User: The target is small ribosomal subunit protein bS20 from Phycisphaerae: MALPNNESTKKRVRQTVRRTALNRWRKLRLKTQTQTFESSLRGDDVGEATTQFRRLCRVLDKMSHTPILHRNTAARRKARMHARLKAMQEAAAA
The starting minibinder is: DESDETLNYLVEAVVETGDEEKIKKKAENLPPEHRAAAIVLWSAYSVDDDEFDPKKIMKEIKKATGNMSQDEIYDRLDEIFEKMQ

A model of the two together, with the target as the first chain:
């Protein structure tokens, strides 16, 4: 996109680009940590999976205070991921 | 603040060129977190959501940040971009 002719419009374009980048960065962080935890569930190291679950919860909580994630969605994801970790823990103990 | 001025410089460069290699060149002498910020800004401006590849972008960010841990990269970029909300 070509730069606008006046400073007010130019300032708005800069703000839009920054906001888009921030939101994209937050989505990337959440997606990456989610994938990292999911990968740890496919392995056999329960300690690693527990560590990655705690990290995922911290990221979910942080993102729930931003526009990219509603707090109810964060709570549901934490509950679902906790259940998966618990299933892994129980399987290892058997 | 100087971090805000640096980010504005990068945003203007991204809007003016749109070219990934030119943006990397403009950021090459900045601190690692700002070099990574340039990549994120370029991707936000030039890459449609449907074409966005998280693995490719994180690979480029790791190249730009050297020995910074992934958690440090995330925290520093979040801090940099949050100042501008």
């Amino acid at each position: 996109m070509a730069l606008p002719n006046n400073e007010s419009t130019k300032k708005r374009v800069r703000q839009t680009v920054r906001r888009t980048a921030l939101n994209r960065w937050r989505k990337l962080r959440l997606k990456t940590q989610t994938q990292t935890f999911e990968s740890s569930l496919r392995g056999d190291d329960v300690g690693e999976a527990t560590t990655q679950f705690r990290r995922l919860c911290r990221v979910l909580d942080k993102m729930s205070h931003t526009p990219i994630l509603h707090r109810n969605t964060a709570a549901r994801r934490k509950a679902r991921m906790h259940a998966r970790l618990k299933a892994m823990q129980e399987a290892a103990a058997a | 603040d100087e971090s805000d001025e640096t980010l504005n410089y990068l945003v203007e460069a991204v809007v003016e060129t749109g070219d990934e290699e030119k943006i990397k060149k403009k950021a090459e002498n900045l601190p690692p977190e700002h070099r990574a910020a340039a990549i994120v800004l370029w991707s936000a401006y030039s890459v449609d959501d449907d074409e966005f590849d998280p693995k490719k972008i994180m690979k480029e960010i790791k190249k730009a940040t050297g020995n910074m841990s992934q958690d440090e990269i995330y925290d520093r970029l979040d801090e940099i971009f949050e100042k501008m909300q």
Where do they meet?

Model: Along a helical, positively charged face of the target, chiefly from Arg14 to Thr32, with Arg55 and Lys62 nearby. All structures and binding effects here come from assessing computer-modelled interfaces, not from measurement. Each mutant is built on, and compared with, the incumbent, the best binder so far.

User: Is Val40 to Glu with Tyr45 to Leu likely to strengthen binding?

Model: No, it probably weakens it greatly. Val40 rests against target Ala21 and Trp25, while Tyr45 touches target Val17 and hydrogen-bonds to the Met1 backbone. The mutant has no reliable modelled placement. Burying a charge at 40 could be costly, though neither mutation is tested alone.

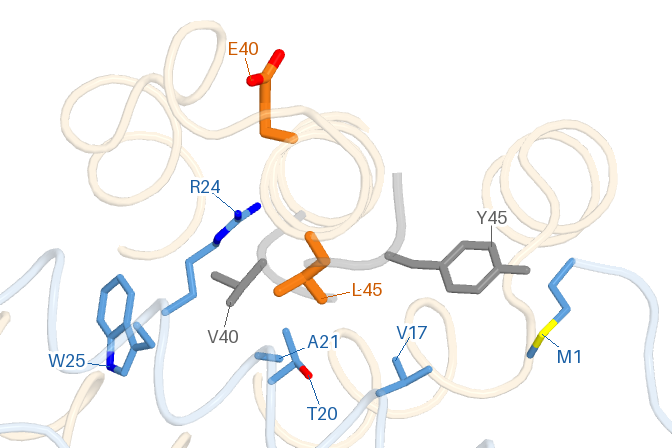
Val40 to Glu and Tyr45 to Leu, overlaid on the earlier pose near target Val17, Ala21 and Trp25, with old side chains gray, new ones orange and target residues blue. The close-ups each come from a single predicted structure, whose polar contacts are dashed; some don't hold up in repeat predictions, and the text doesn't count them.

User: What verdict would you give Phe52 to Met?

Model: Neutral; predicted binding is flat. Phenylalanine lies against target Arg24, and flexible methionine also reaches Leu28 and Lys31. Binder Ile61 and Ile73 lose touch with target Trp25, perhaps cancelling the gain. The starting design stays.

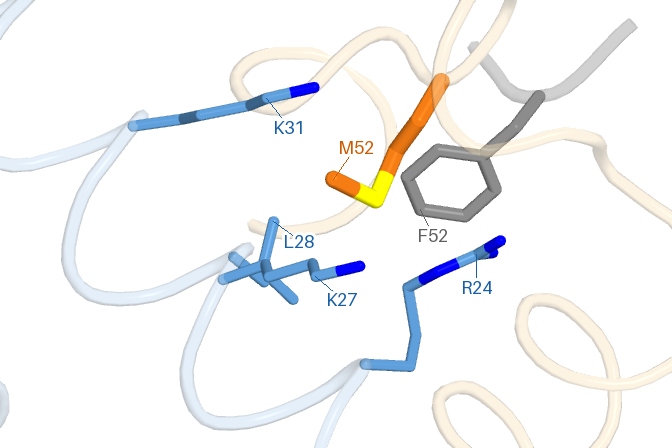
Phe52 to Met beside target Arg24, Leu28 and Lys31.

User: What would you expect from Val11 to Glu, Ala44 to Tyr and Asp75 to Tyr?

Model: Expect much weaker binding. Val11 sits against target Arg14 and Val17, Ala44 against Thr20 and Ala21, and Asp75 forms a salt bridge with Arg29. The mutant finds no convincing pose. Tyrosine may be too large for alanine's space, but any of these mutations could contribute.

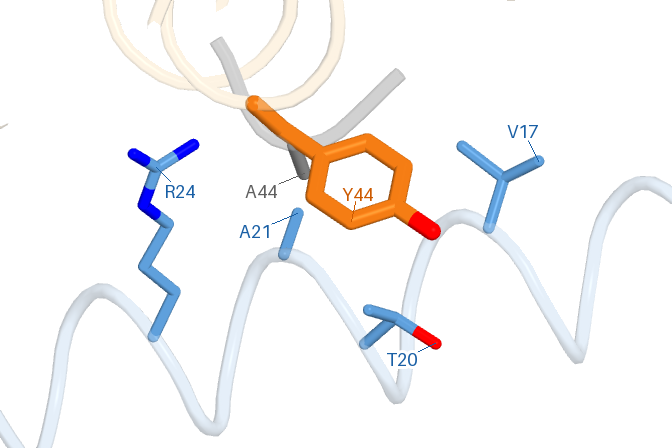
Ala44 to Tyr near target Thr20 and Ala21.

User: How would you classify binding after Met58 to Phe with Phe81 to Met?

Model: Increased, by prediction. Position 58 keeps target Leu28 and trades Trp25 for Thr32. Position 81 keeps target Ala21 and Leu22 and adds Trp25. Swapping the ring and the flexible chain may fit this nonpolar patch better. The pair shares the credit, and this mutant becomes the incumbent.

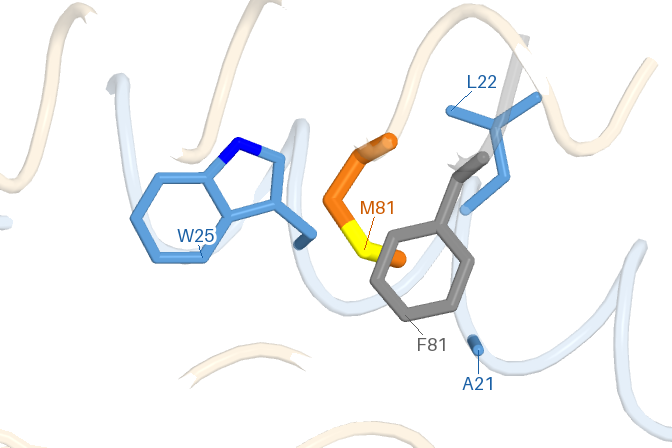
Phe81 to Met among target Ala21, Leu22 and Trp25.

User: Any binding penalty from Ile57 to Val with Asp78 to Val?

Model: Yes, a large predicted penalty. The pose shifts, and position 57 goes from grazing target Leu28 to contacting Trp25. Asp78 hydrogen-bonds to target Trp25 and pairs with Lys62, whereas Val78 merely brushes Leu22 and Arg26. Losing those polar links is a plausible cause.

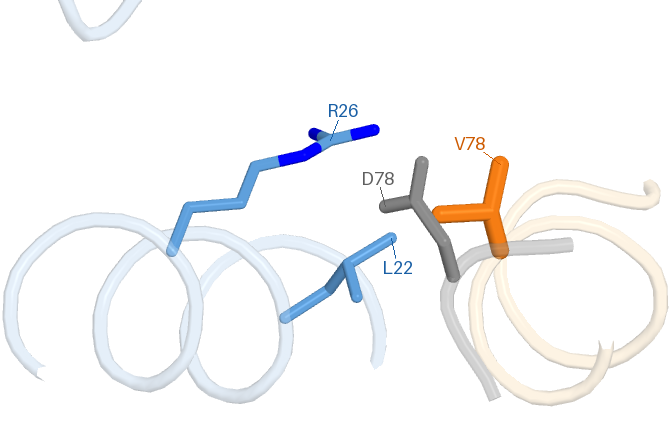
Asp78 to Val near target Leu22 and Arg26, with the old binder overlaid on the new pose.

User: Does Pro54 to Ile with Glu82 to Trp retain, exceed or fall short of the incumbent's binding?

Model: It is predicted to fall short. Ile54 keeps proline's contact with target Leu28 and adds Thr32. Trp82 lies against target Leu22 and Arg26 but gives up glutamate's salt bridge to that arginine. The added packing may not repay the lost charge pair.

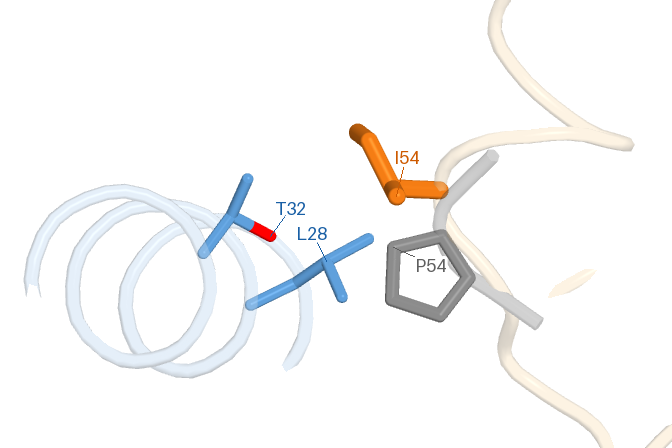
Pro54 to Ile near target Leu28 and Thr32, with the old binder overlaid on the new pose.

User: Are Val47 to Gln, Pro54 to Leu and Gln85 to Trp likely to strengthen binding?

Model: No, they probably weaken it. Position 54 still meets target Leu28, and position 85 adds Arg19 to its Leu22 contact. However, binder positions 47 and 43 both lose backbone hydrogen bonds to target Arg24, suggesting a loosened hold on that arginine.

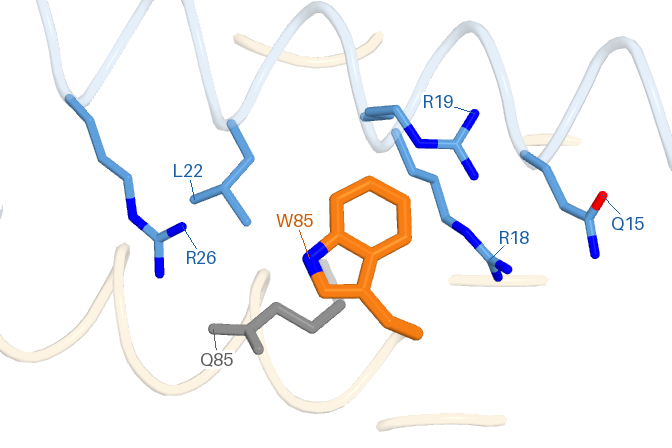
Gln85 to Trp beside target Arg19 and Leu22.

User: What is your verdict on Gln70 to Arg?

Model: Neutral; computed binding hardly moves. Either side chain only skims target Thr36, so this peripheral position apparently tolerates the added charge. Gln70 stays.

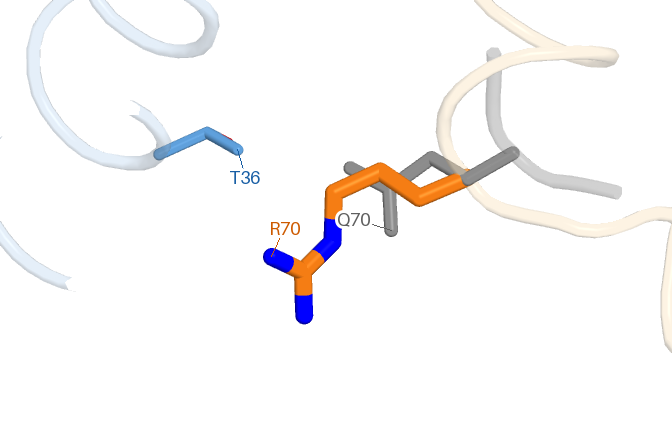
Gln70 to Arg near target Thr36.

User: What should I expect from Pro54 to Trp with Asp71 to Trp?

Model: Far weaker binding, likely. Trp54 adds target Thr32 to the Leu28 contact. Trp71 touches target Arg55 and Val59 but lacks aspartate's salt bridge to Arg55. Binder Asp78 also loses its bonds to target Trp25 and Lys62, so the bulky rings may disturb neighbouring interactions.

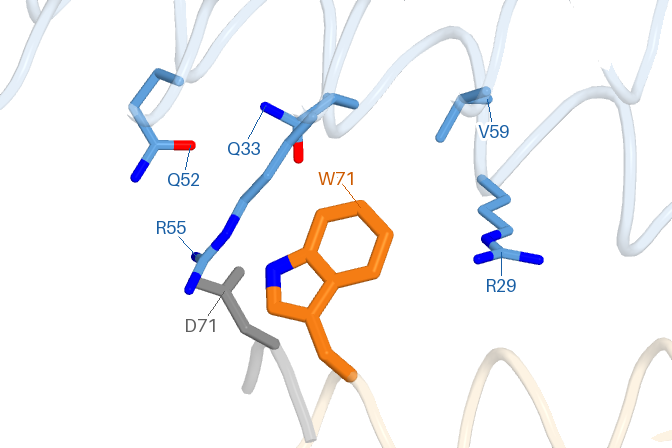
Asp71 to Trp beside target Arg55 and Val59.

User: Is binding increased, decreased or unchanged by Leu77 to Phe?

Model: Sharply decreased in the prediction. Leucine rests on target Trp25, and phenylalanine also reaches Ala21 and Leu22. Meanwhile binder Val40 loses target Ala21, and binder Asn8 loses its hydrogen bond to target Arg18. The ring probably crowds a well-fitted spot: touching more residues need not mean fitting better.

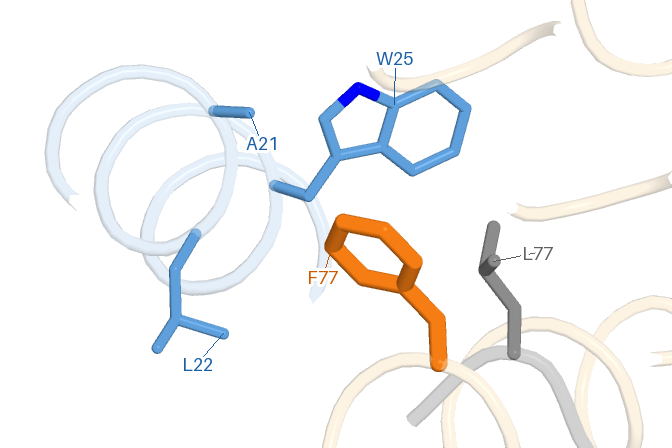
Leu77 to Phe among target Ala21, Leu22 and Trp25.

User: Any penalty from Phe52 to Trp, Asp71 to Glu and Met84 to Leu?

Model: None; the prediction is a bonus. Trp52 stays against target Arg24, and Glu71 against Arg55, though without the salt bridge. Leu84 keeps methionine's contacts with target Arg18 and Leu22 and adds a backbone hydrogen bond to Arg18. That bond may help, but the gain belongs to the set, which carries forward into the new incumbent.

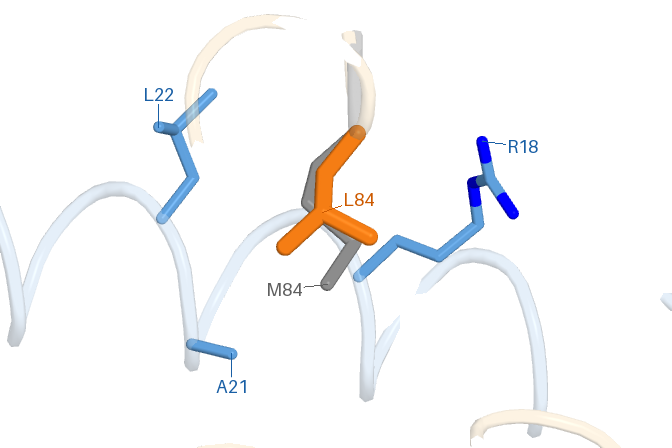
Met84 to Leu beside target Arg18 and Leu22.

User: How does Glu71 to Asp with Leu84 to Phe compare with that incumbent?

Model: It falls far short, as modelled. Asp71 regains the salt bridge to target Arg55 and adds a backbone hydrogen bond. Phe84 still touches target Arg18 but loses Leu22, and the backbone bonds from binder positions 83 and 84 to Arg18 disappear. Since earlier incumbents carry Asp71, phenylalanine is the likelier cause.

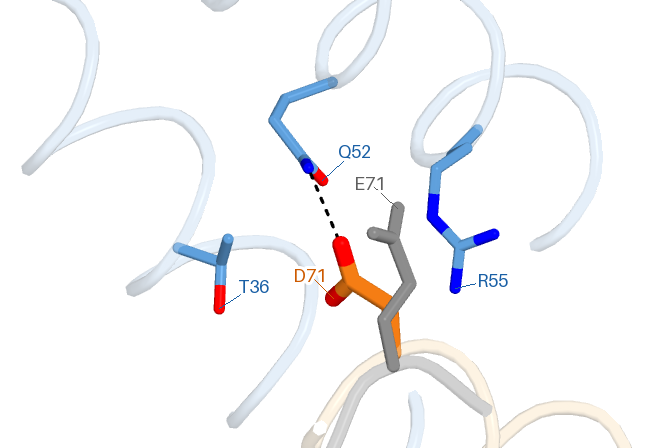
Glu71 to Asp near target Arg55.

User: Is the binder's Lys55 to Leu likely to strengthen binding?

Model: Yes, likely. Lysine has no lasting target contact, while leucine settles against target Gln35. Binder Trp52 also gains target Lys27, although binder Asp75 loses its salt bridges. Better packing and less positive charge facing a basic target could both help. This mutant is now the incumbent.

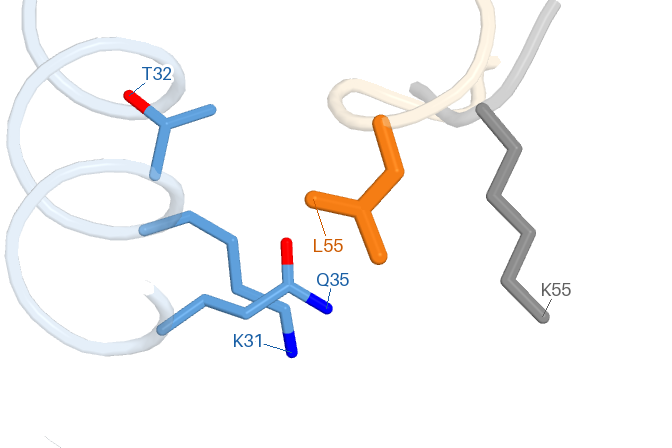
Lys55 to Leu beside target Gln35.

User: What verdict does Glu71 to Met get?

Model: Neutral; predicted binding stays level. In this incumbent, Glu71 both lies along target Arg55 and forms a salt bridge with it. Methionine keeps only the packing, which suggests the charge is dispensable here. Glu71 remains.

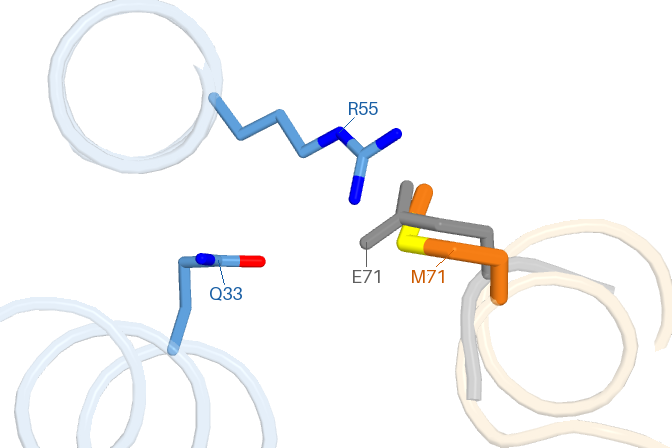
Glu71 to Met beside target Arg55.

User: What would you expect from Tyr74 to Asp with Leu77 to Val?

Model: Expect weaker binding. Tyr74 spans target Trp25, Arg29 and Gln33, hydrogen-bonding to Thr32 and the Gln33 backbone. Asp74 gains a salt bridge to Arg29 but loses Thr32 and Gln33. Val77 still touches Trp25, while binder Asp78 loses its bonds to target Trp25 and Lys62. The shorter side chains probably fill this region less well.

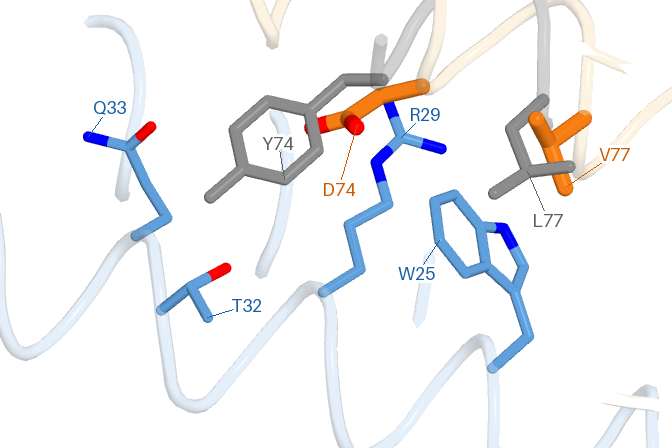
Tyr74 to Asp and Leu77 to Val near target Trp25, Arg29 and Thr32.

User: How would you classify Glu12 to Gln, Asp49 to Arg and Pro54 to Val?

Model: Predicted binding is greatly decreased. Gln12 moves closer to target Arg14, and Val54 keeps Leu28. Replacing Asp49 removes a salt bridge to target Arg24 and puts a positive charge near target Lys27. Repulsion is a reasonable suspect, though every mutant replacing Pro54 also fares worse.

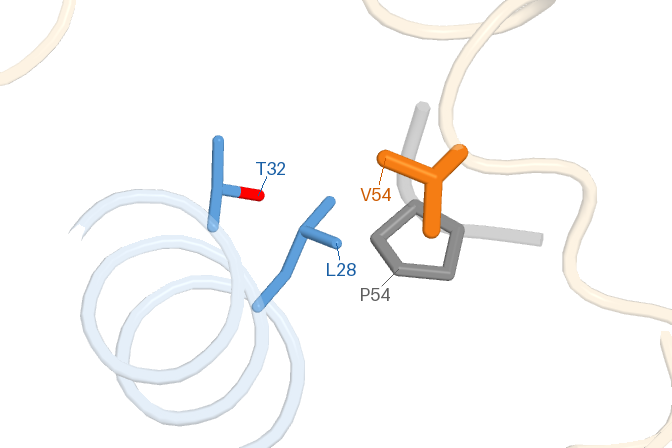
Pro54 to Val near target Leu28 and Thr32, with the old binder overlaid on the new pose.

User: Any penalty from Phe58 to Tyr, Asp78 to Met and Met81 to Leu?

Model: Yes, a heavy one is predicted. Tyr58 keeps target Leu28 but exchanges Thr32 for Trp25, and Leu81 keeps methionine's partners. Met78 lies against target Trp25, Arg26 and Arg29, giving up the Trp25 hydrogen bond and the salt bridges to Arg29 and Lys62. As with Val78, those lost polar links may explain much of the drop.

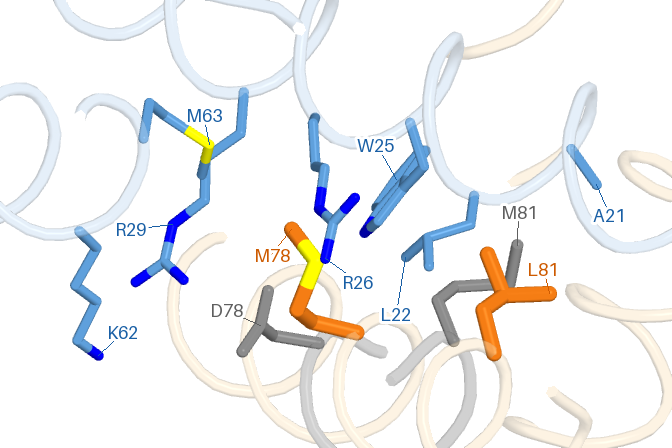
Asp78 to Met and Met81 to Leu near target Leu22, Trp25, Arg29 and Lys62.

User: Which design comes out best?

Model: The incumbent with Trp52, Leu55, Phe58, Glu71, Met81 and Leu84, whose modelled interface is confident and whose predicted binding is far better than the start's: DESDETLNYLVEAVVETGDEEKIKKKAENLPPEHRAAAIVLWSAYSVDDDEWDPLKIFKEIKKATGNMSQEEIYDRLDEIMEKLQ

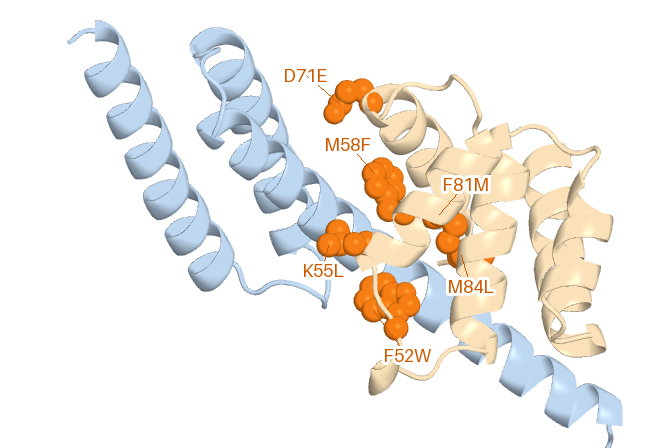
The final complex, with target pale blue, binder pale orange and side chains that differ from the start as orange spheres.

User: What does this target want from a binder?

Model: The predictions favor closely fitted nonpolar side chains over target Ala21, Leu22, Trp25 and Leu28: binder Val40, Ala44, Phe58, Leu77, Met81 and Leu84. Binder Tyr74 adds packing and hydrogen bonds around target Thr32, and binder Leu55 extends the contact to target Gln35.

They also favor acids at binder positions 49, 78 and 82, facing target Arg24, Arg29 and Lys62, and Arg26 respectively, plus intact backbone hydrogen bonds to target Arg18 and Arg24. Binder positions 52, 70 and 71 allow some variation.

Avoid phenylalanine at binder position 77. On weaker evidence from combined mutations, avoid rings at 44 and 84, an acid at 40, a positive charge at 49, and replacing Pro54 or Asp78.